The target is a helix-turn-helix transcriptional regulator from Lactobacillaceae, possibly one domain of it: MIVSCIKPKRVNLERIKELREKNNLTKSKMAQLMGFKTTEKYSRRESGEYSFQVDELPVLSEIFHVKIEKFFE
The starting binder is a nanobody, with residues numbered sequentially along the chain: QVQLQESGGGLVQAGGSLRLSCAASGSIPDTYLMTWYRQAPGKQREWVATMDSDGTKNYASSVEGRFTLSRDNAKNTVYLQMNSLKPEDTAVYYCNLLQLGRSYWGQGTQVTVSS

Predicted starting complex, target first:
């Protein structure tokens, strides 16, 4: 019997960037759609300087038309 | 708040066409996404097409080339022109508006494509 450890998954920021570009969305527009006051709030999340919050992931799912699972490595 | 009303659904023969409308009323912001989804009985909701507030359009691969988005800004209405309809397009079609992290839904309109 093989026992494996649970491995935490990380948000795949490159995937999120690819999806944004595929949908022809600027970072400014992403901030507005997500209800952020500044473009920098979105940009810091996509760059990894700041983490996406859990309740923000469903909004990304609606914007990109993919299941939340697709945002993880 | 935003209210959405779909219309234009119905029964059509395969190969036919329908035009769906999604009329928005209430406080409509400068930046939004207006999206068509569809759901057939017993299936998960499926993305169909999205128009953003500046007119950029994106389509699911299953409908690209057959469905066309357009908008009448004076009426705050987005249209989905559905051509070359197939029985597989049979579903309830919902329009959705996303703004400021919030989502608004219409009640849906039935599209039935007979062979």
């Amino acid at each position: 019997m093989i026992v494996s450890c649970i491995k935490p998954k990380r948000v795949n920021l490159e995937r999120i960037k690819e999806l944004r570009e595929k949908n022809n969305l600027t970072k400014s527009k992403m901030a507005q759609l997500m209800g952020f006051k500044t473009t920098e709030k979105y940009s810091r999340r996509e760059s990894g300087e700041y983490s996406f919050q859990v309740d923000e992931l469903p909004v990304l799912s609606e914007i990109f038309h993919v299941k939340i699972e697709k945002f993880f490595e | 708040q935003v209210q959405l009303q779909e219309s234009g659904g119905g029964l059509v023969q395969a190969g036919g066409s329908l035009r769906l409308s999604c009329a928005a009323s209430g406080s409509i912001p400068d930046t939004y996404l207006m999206t068509w989804y569809r759901q057939a009985p017993g299936k998960q909701r499926e993305w169909v097409a999205t128009m953003d507030s500046d007119g950029t359009k994106n389509y699911a691969s299953s409908v690209e080339g057959r469905f066309t988005l357009s908008r009448d800004n004076a009426k705050n209405t987005v249209y989905l022109q559905m051509n070359s309809l197939k029985p597989e397009d049979t579903a309830v079609y919902y329009c959705n508006l996303l703004q400021l992290g919030r989502s608004y839904w219409g009640q849906g309109t039935q599209v039935t494509v007979s062979s």

Everything I describe, structures and outcomes alike, is a structure prediction model's reading of the interface, and none of it has been measured in a lab.

## Step 1: D52Y with D54E

This step makes two substitutions in CDR2, D52Y and D54E. The predicted interface is likely better than the starting design's, so both carry forward. Before, Asp52 and Asp54 each form a salt bridge with the target's Lys29. Now Tyr52 packs on the target's Asn23 and Leu25 and hydrogen-bonds to Asn23 and to the backbone of Ile63, while Glu54 only packs on Lys29. The binder's Thr56 and Asn58 also gain hydrogen bonds, to Asn24 and Asn23. My inference is that a large aromatic ring with a hydroxyl uses this mixed surface better than a small acid does, though the pair is not separated.

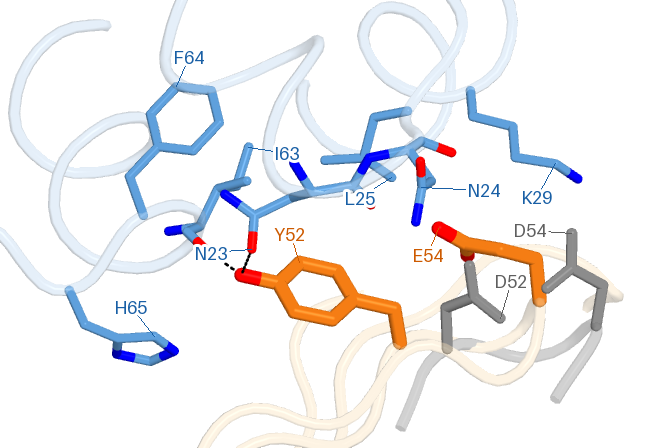
Close-up of D52Y and D54E, with the old side chains in gray, the new ones in orange and target residues, including Asn23, Leu25, Lys29 and Ile63, in blue. Throughout, dashed lines are the polar contacts of just the one model drawn; the text counts only contacts that most of the models share.

## Step 2: T56E with L100Y

Here we have T56E in CDR2 and L100Y in CDR3. What happens to predicted binding is that it goes down, and the running best stays as it was. The contacts don't say why. Glu56 keeps the hydrogen bond to the target's Asn24 that Thr56 makes. Tyr100 keeps the backbone-to-backbone hydrogen bond with the target's Gln32, and even adds packing on Gly35. So an extra contact is no guarantee of a better prediction.

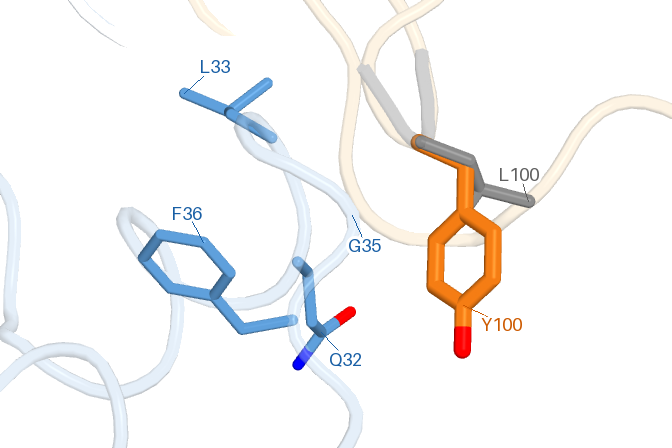
Close-up of L100Y beside the target's Gln32, Leu33, Gly35 and Phe36.

## Step 3: L100G with G101M

Two neighbors in CDR3 change together, L100G and G101M. Binding of the target by this binder is predicted to deteriorate, and by a large margin, so the running best is kept. In that design, both positions hold the target through their backbones, residue 100 to Gln32 and residue 101 to Leu33. With the pair changed, the model can't settle on a placement, so there are no new contacts to read. Glycine is the most flexible residue, and it may loosen the loop just where its backbone is needed.

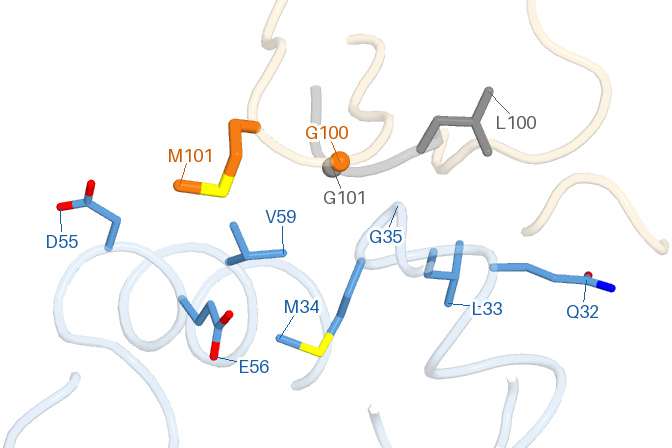
Close-up of L100G and G101M near the target's Gln32, Leu33, Met34, Gly35, Asp55, Glu56 and Val59.

## Step 4: Y52T with L100Y

This step combines Y52T in CDR2 with L100Y in CDR3. The predicted affinity of the variant, set against the running best, comes out behind, and neither substitution is kept. Tyr52 has packing on the target's Asn23 and Leu25 and hydrogen bonds to Asn23 and the Ile63 backbone. Thr52 keeps only a faint touch on Leu25, probably because it is too small to reach the rest. Thr56 also loses its hydrogen bond to Asn24. Tyr100 again keeps its backbone bond to Gln32 and gains packing on Gly35, so the shared blame can't be divided.

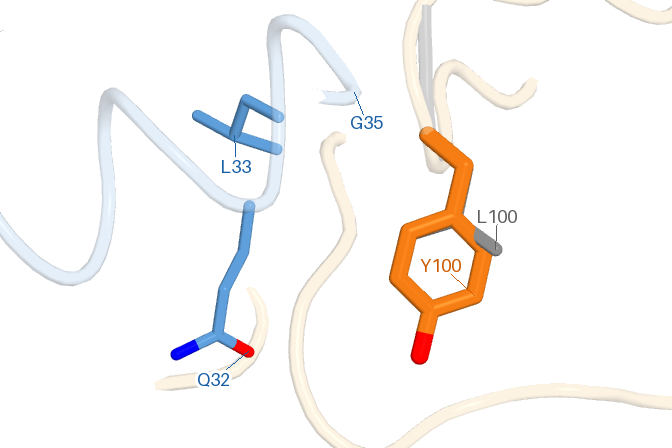
Close-up of L100Y beside the target's Gln32, Leu33 and Gly35.

## Step 5: T31V with N96P

Now T31V in CDR1 comes with N96P in CDR3. As a result, predicted affinity toward the target is lost, and heavily, so the running best stands. Val31 still packs on the target's Lys29, Gln32 and Leu33, but gives up Thr31's hydrogen bond to Gln32. Asn96 only grazes the target's Glu62, and Pro96 has no lasting contact at all. Those changes look too small for so large a drop. Proline stiffens a backbone, so it may disturb the shape of CDR3, but that is a guess.

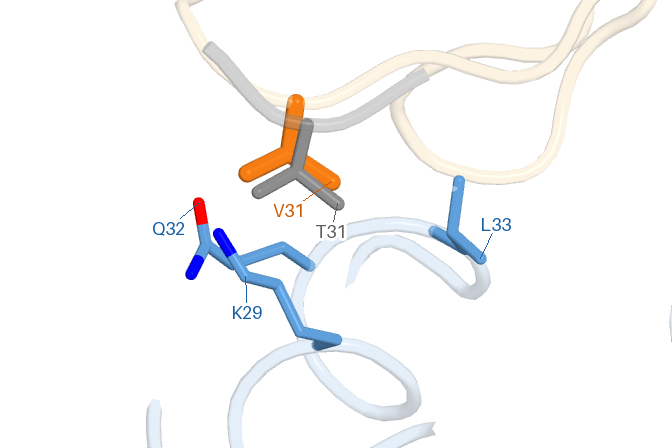
Close-up of T31V against the target's Lys29, Gln32 and Leu33.

## Step 6: T35S with L100T

The substitutions are T35S in CDR1 and L100T in CDR3. Together they likely leave complex formation unaffected, so the running best does not change. Thr35 packs on the target's His65, and the smaller Ser35 loses that contact. Thr100 keeps the backbone bond to Gln32 and adds one to the target's Leu33. Elsewhere, Asn96 gains a hydrogen bond to Glu62 while Thr56 loses its bond to Asn24. The gains and losses may simply offset each other.

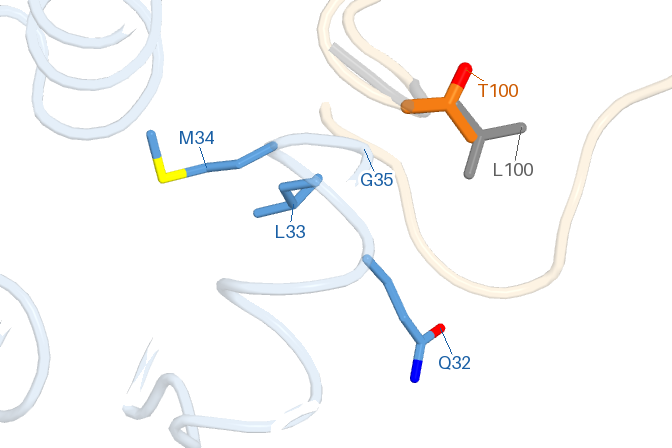
Close-up of L100T near the target's Gln32, Leu33, Met34 and Gly35.

## Step 7: T31H with E54D

This step pairs T31H in CDR1 with E54D in CDR2. The predicted interface is likely worse than that of the running best, which stays in place. His31 keeps the hydrogen bond to the target's Gln32 but no longer packs on Lys29 or Leu33. Asp54 regains a salt bridge with Lys29, which evidently doesn't rescue the design. Further off, Tyr52 stops packing on Asn23, Thr56 loses its bond to Asn24, and Leu100 trades its backbone bond to Gln32 for packing on Gly35. The likeliest reading is that one salt bridge can't pay for contacts lost across the interface.

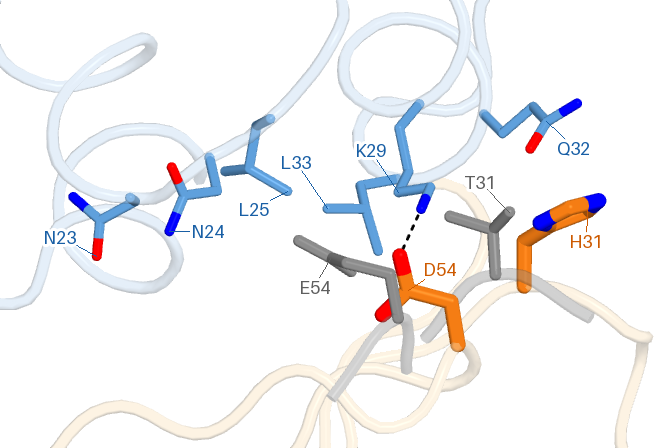
Close-up of T31H and E54D near the target's Asn23, Asn24, Leu25, Lys29, Gln32 and Leu33.

## Step 8: L33V with G101D

We have L33V in CDR1 and G101D in CDR3. What happens to predicted binding is that it goes down a long way, and the running best is retained. The binder's Leu33 packs on the target's own Leu33 and on Ile63, and Gly101 makes a backbone-to-backbone hydrogen bond with that same target leucine. In the variant neither residue has a trustworthy position. Valine is shorter than leucine and may fill the greasy site less well, but the pair doesn't tell us how much Asp101 contributes.

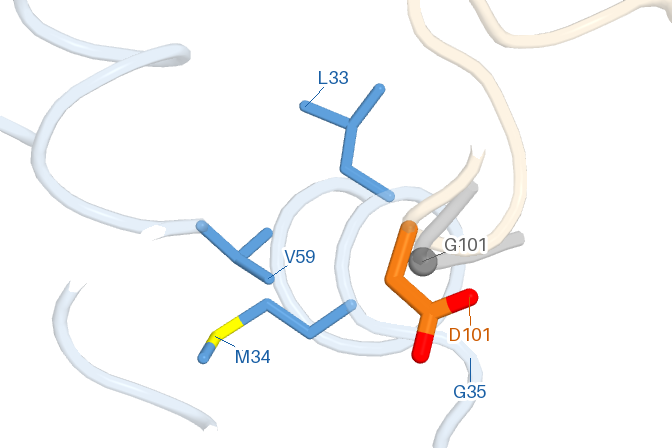
Close-up of G101D near the target's Leu33, Met34, Gly35 and Val59.

## Step 9: L33M with G101Q

The same two positions change again, to L33M and G101Q. Binding of the target is predicted to deteriorate sharply, and the running best carries on. Once more the model gives no reliable placement for either residue, so the packing of the binder's Leu33 and the backbone bond of Gly101 can't be followed into the variant. The contacts offer no explanation here, and I won't supply one.

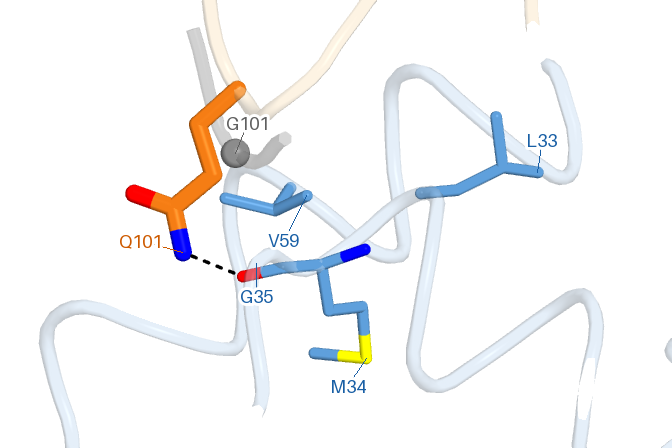
Close-up of G101Q near the target's Leu33, Met34, Gly35 and Val59.

## Step 10: L33M with T56A

L33M is here again, now with T56A in CDR2. The predicted affinity of this variant, set against the running best, comes out behind, and the design is set aside. Met33 packs on the target's Leu33 and Ile63, just as the binder's Leu33 does. The visible change is at position 56: Thr56 hydrogen-bonds to the target's Asn24, while Ala56 merely grazes Asn23. Alanine has no hydroxyl to make that bond, which may account for part of the loss.

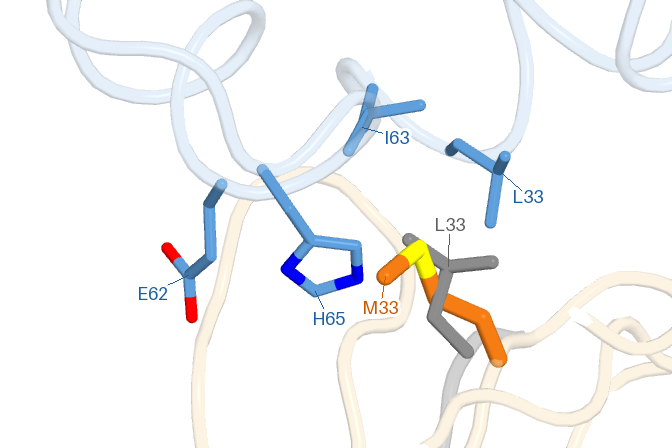
Close-up of L33M against the target's Leu33, Glu62, Ile63 and His65.

## Step 11: S53T with L100N

This step brings S53T in CDR2 and L100N in CDR3. As a result, predicted affinity toward the target is gained, and both substitutions join the running best. Ser53 has no steady contact, and Thr53 adds only a light touch on the target's Lys29. Asn100 keeps the backbone bond to Gln32 and gains a second, to the target's Leu33. Tyr52 drops its hydrogen bond to Asn23 along the way. Perhaps a modest polar side chain suits a spot where the backbone does the holding, but Thr100 makes the same two bonds without a predicted gain.

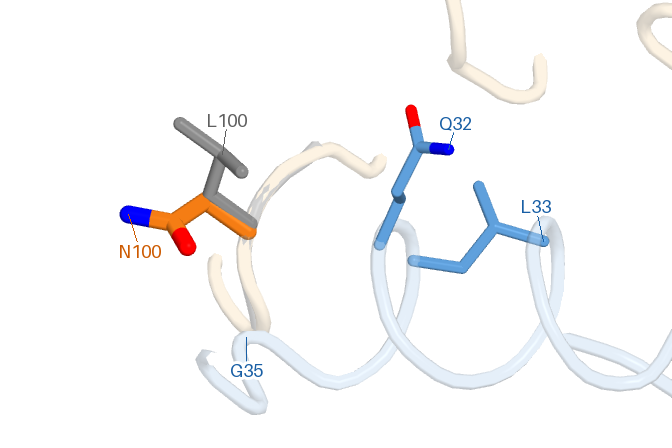
Close-up of L100N beside the target's Gln32, Leu33 and Gly35.

## Step 12: N100G with G101M

Now N100G and G101M sit side by side in CDR3. They likely disfavor complex formation, and strongly, so the running best holds. Gly100 keeps its backbone bond to the target's Leu33 but loses the one to Gln32. Met101 gives up its own backbone bond to Leu33 and packs on Asp55, Glu56 and Val59 instead. Packing by Thr35 on His65, and by Tyr52 and Thr56 on Asn23, goes too. A greasy methionine against two acids looks like a poor exchange for those contacts.

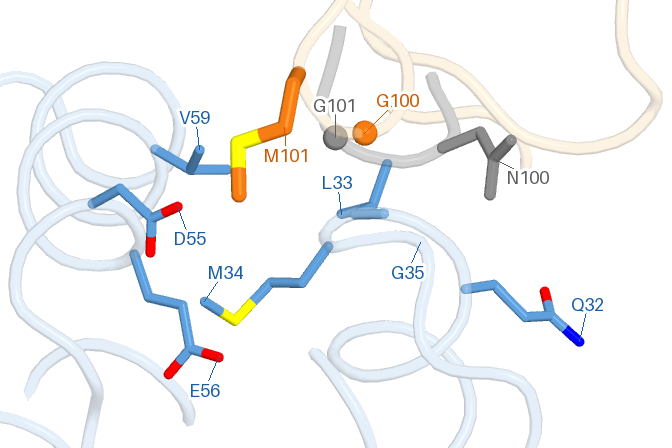
Close-up of N100G and G101M near the target's Gln32, Leu33, Met34, Gly35, Asp55, Glu56 and Val59.

## Step 13: T56R with L98N

The substitutions are T56R in CDR2 and L98N in CDR3. The predicted interface is likely far worse than that of the running best, which remains. Thr56 packs on the target's Asn23 and hydrogen-bonds to Asn24, and Leu98 packs on Val59 and Ile63. Neither replacement gets a dependable position. Polar asparagine is a poor match for a greasy site, which may matter here, though Arg56 can't be cleared.

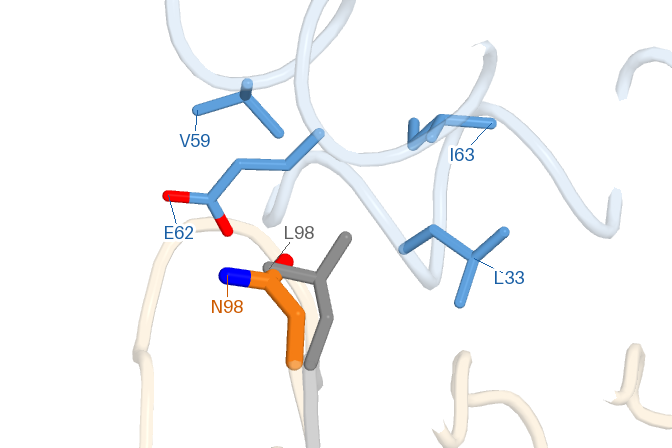
Close-up of L98N, with the variant laid onto the earlier design's pose, near the target's Leu33, Val59, Glu62 and Ile63.

## Step 14: T31F with G101R

This one joins T31F in CDR1 to G101R in CDR3. What happens to predicted binding is that it goes up, and both substitutions become part of the running best. Phe31 loses Thr31's hydrogen bond to Gln32 but packs on the target's Leu25, Lys29 and Leu33. Arg101 keeps the backbone bond to Leu33, while its side chain hydrogen-bonds to the Met34 backbone and packs on Met34 and Val59. Two larger side chains that both find contacts may explain the gain, with the credit shared.

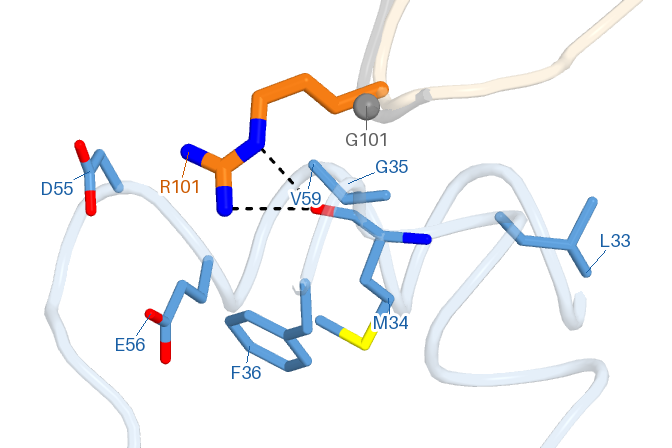
Close-up of G101R near the target's Leu33, Met34, Gly35, Phe36, Asp55, Glu56 and Val59.

## Step 15: L98I with R101M

Two CDR3 positions change, L98I and R101M. Binding of the target is predicted to deteriorate badly, and the running best stays. Leu98 packs on the target's Glu62 and Ile63, while Ile98 keeps only Glu62. Met101 holds the backbone bond to Leu33 and the packing on Met34 and Val59, but loses the side-chain bond to the Met34 backbone, since methionine's side chain is a poor hydrogen-bonder. Either loss could matter.

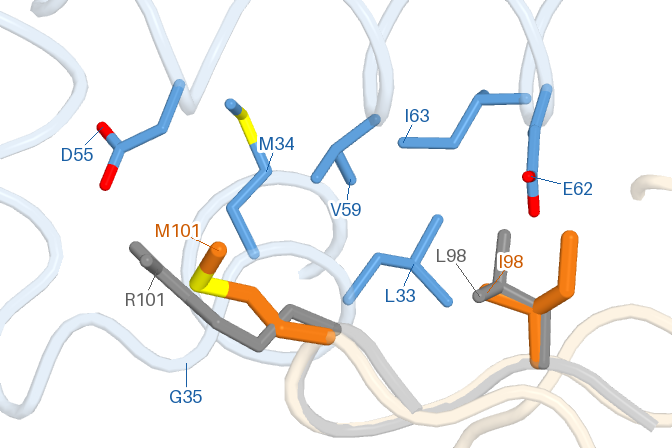
Close-up of L98I and R101M near the target's Leu33, Met34, Gly35, Asp55, Val59, Glu62 and Ile63.

## Step 16: T50V with R101E

Here T50V in CDR2 meets R101E in CDR3. The predicted affinity of the variant, set against the running best, comes out behind, so neither is kept. Val50 packs on the target's His65 but can't make Thr50's hydrogen bond to it. Trp47 loses its bond to His65 as well, while Thr35 gains one. Glu101 keeps only the backbone bond to Leu33. A negative charge is probably unwelcome near the target's Asp55 and Glu56.

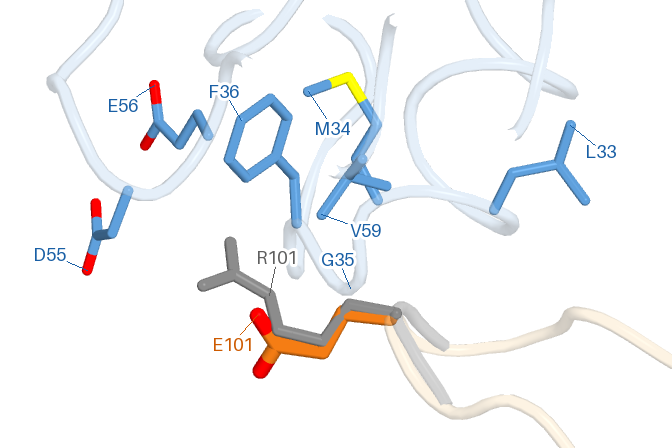
Close-up of R101E near the target's Leu33, Met34, Gly35, Phe36, Asp55, Glu56 and Val59.

## The best design

The overall best is the design from step 14, predicted to be far better than the start: QVQLQESGGGLVQAGGSLRLSCAASGSIPDFYLMTWYRQAPGKQREWVATMYTEGTKNYASSVEGRFTLSRDNAKNTVYLQMNSLKPEDTAVYYCNLLQNRRSYWGQGTQVTVSS

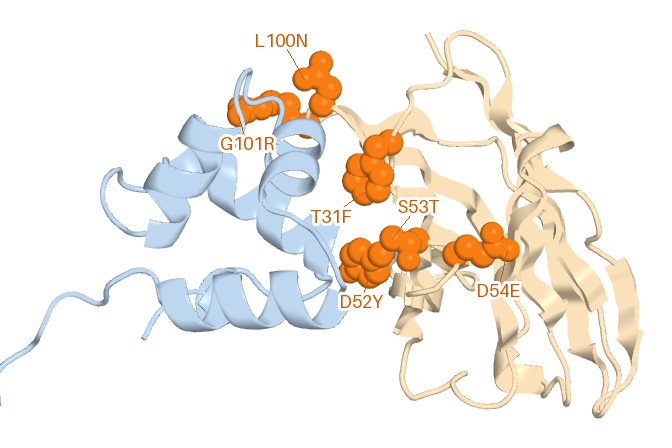
The whole final complex, with the target in pale blue, the binder in pale orange and the side chains that differ from the start as orange spheres.

## What this target wants from a binder

The predictions favor a greasy core: leucine at binder positions 33 and 98, facing the target's Leu33, Ile63 and Glu62. Every replacement tried at either position fares worse, though always with a partner.

At 52, they favor tyrosine, which reaches Asn23, Leu25 and Ile63. Beside it, threonine at 56 is worth keeping, since glutamate, alanine and arginine all sit in losing pairs. At 31, phenylalanine appears in a gain, and valine and histidine in losses.

In CDR3, the backbone at 100 and 101 holds Gln32 and Leu33. Asparagine is the best choice seen at 100, threonine is about level with leucine, and tyrosine and glycine are better avoided. At 101, arginine combines length, positive charge and hydrogen bonding, while aspartate, glutamate, glutamine and methionine all appear in losing pairs.

Finally, salt bridges to Lys29 look dispensable: the design improves without them, and regaining one at 54 doesn't help. Since the substitutions came in pairs, treat each of these lessons as a lead to test one at a time.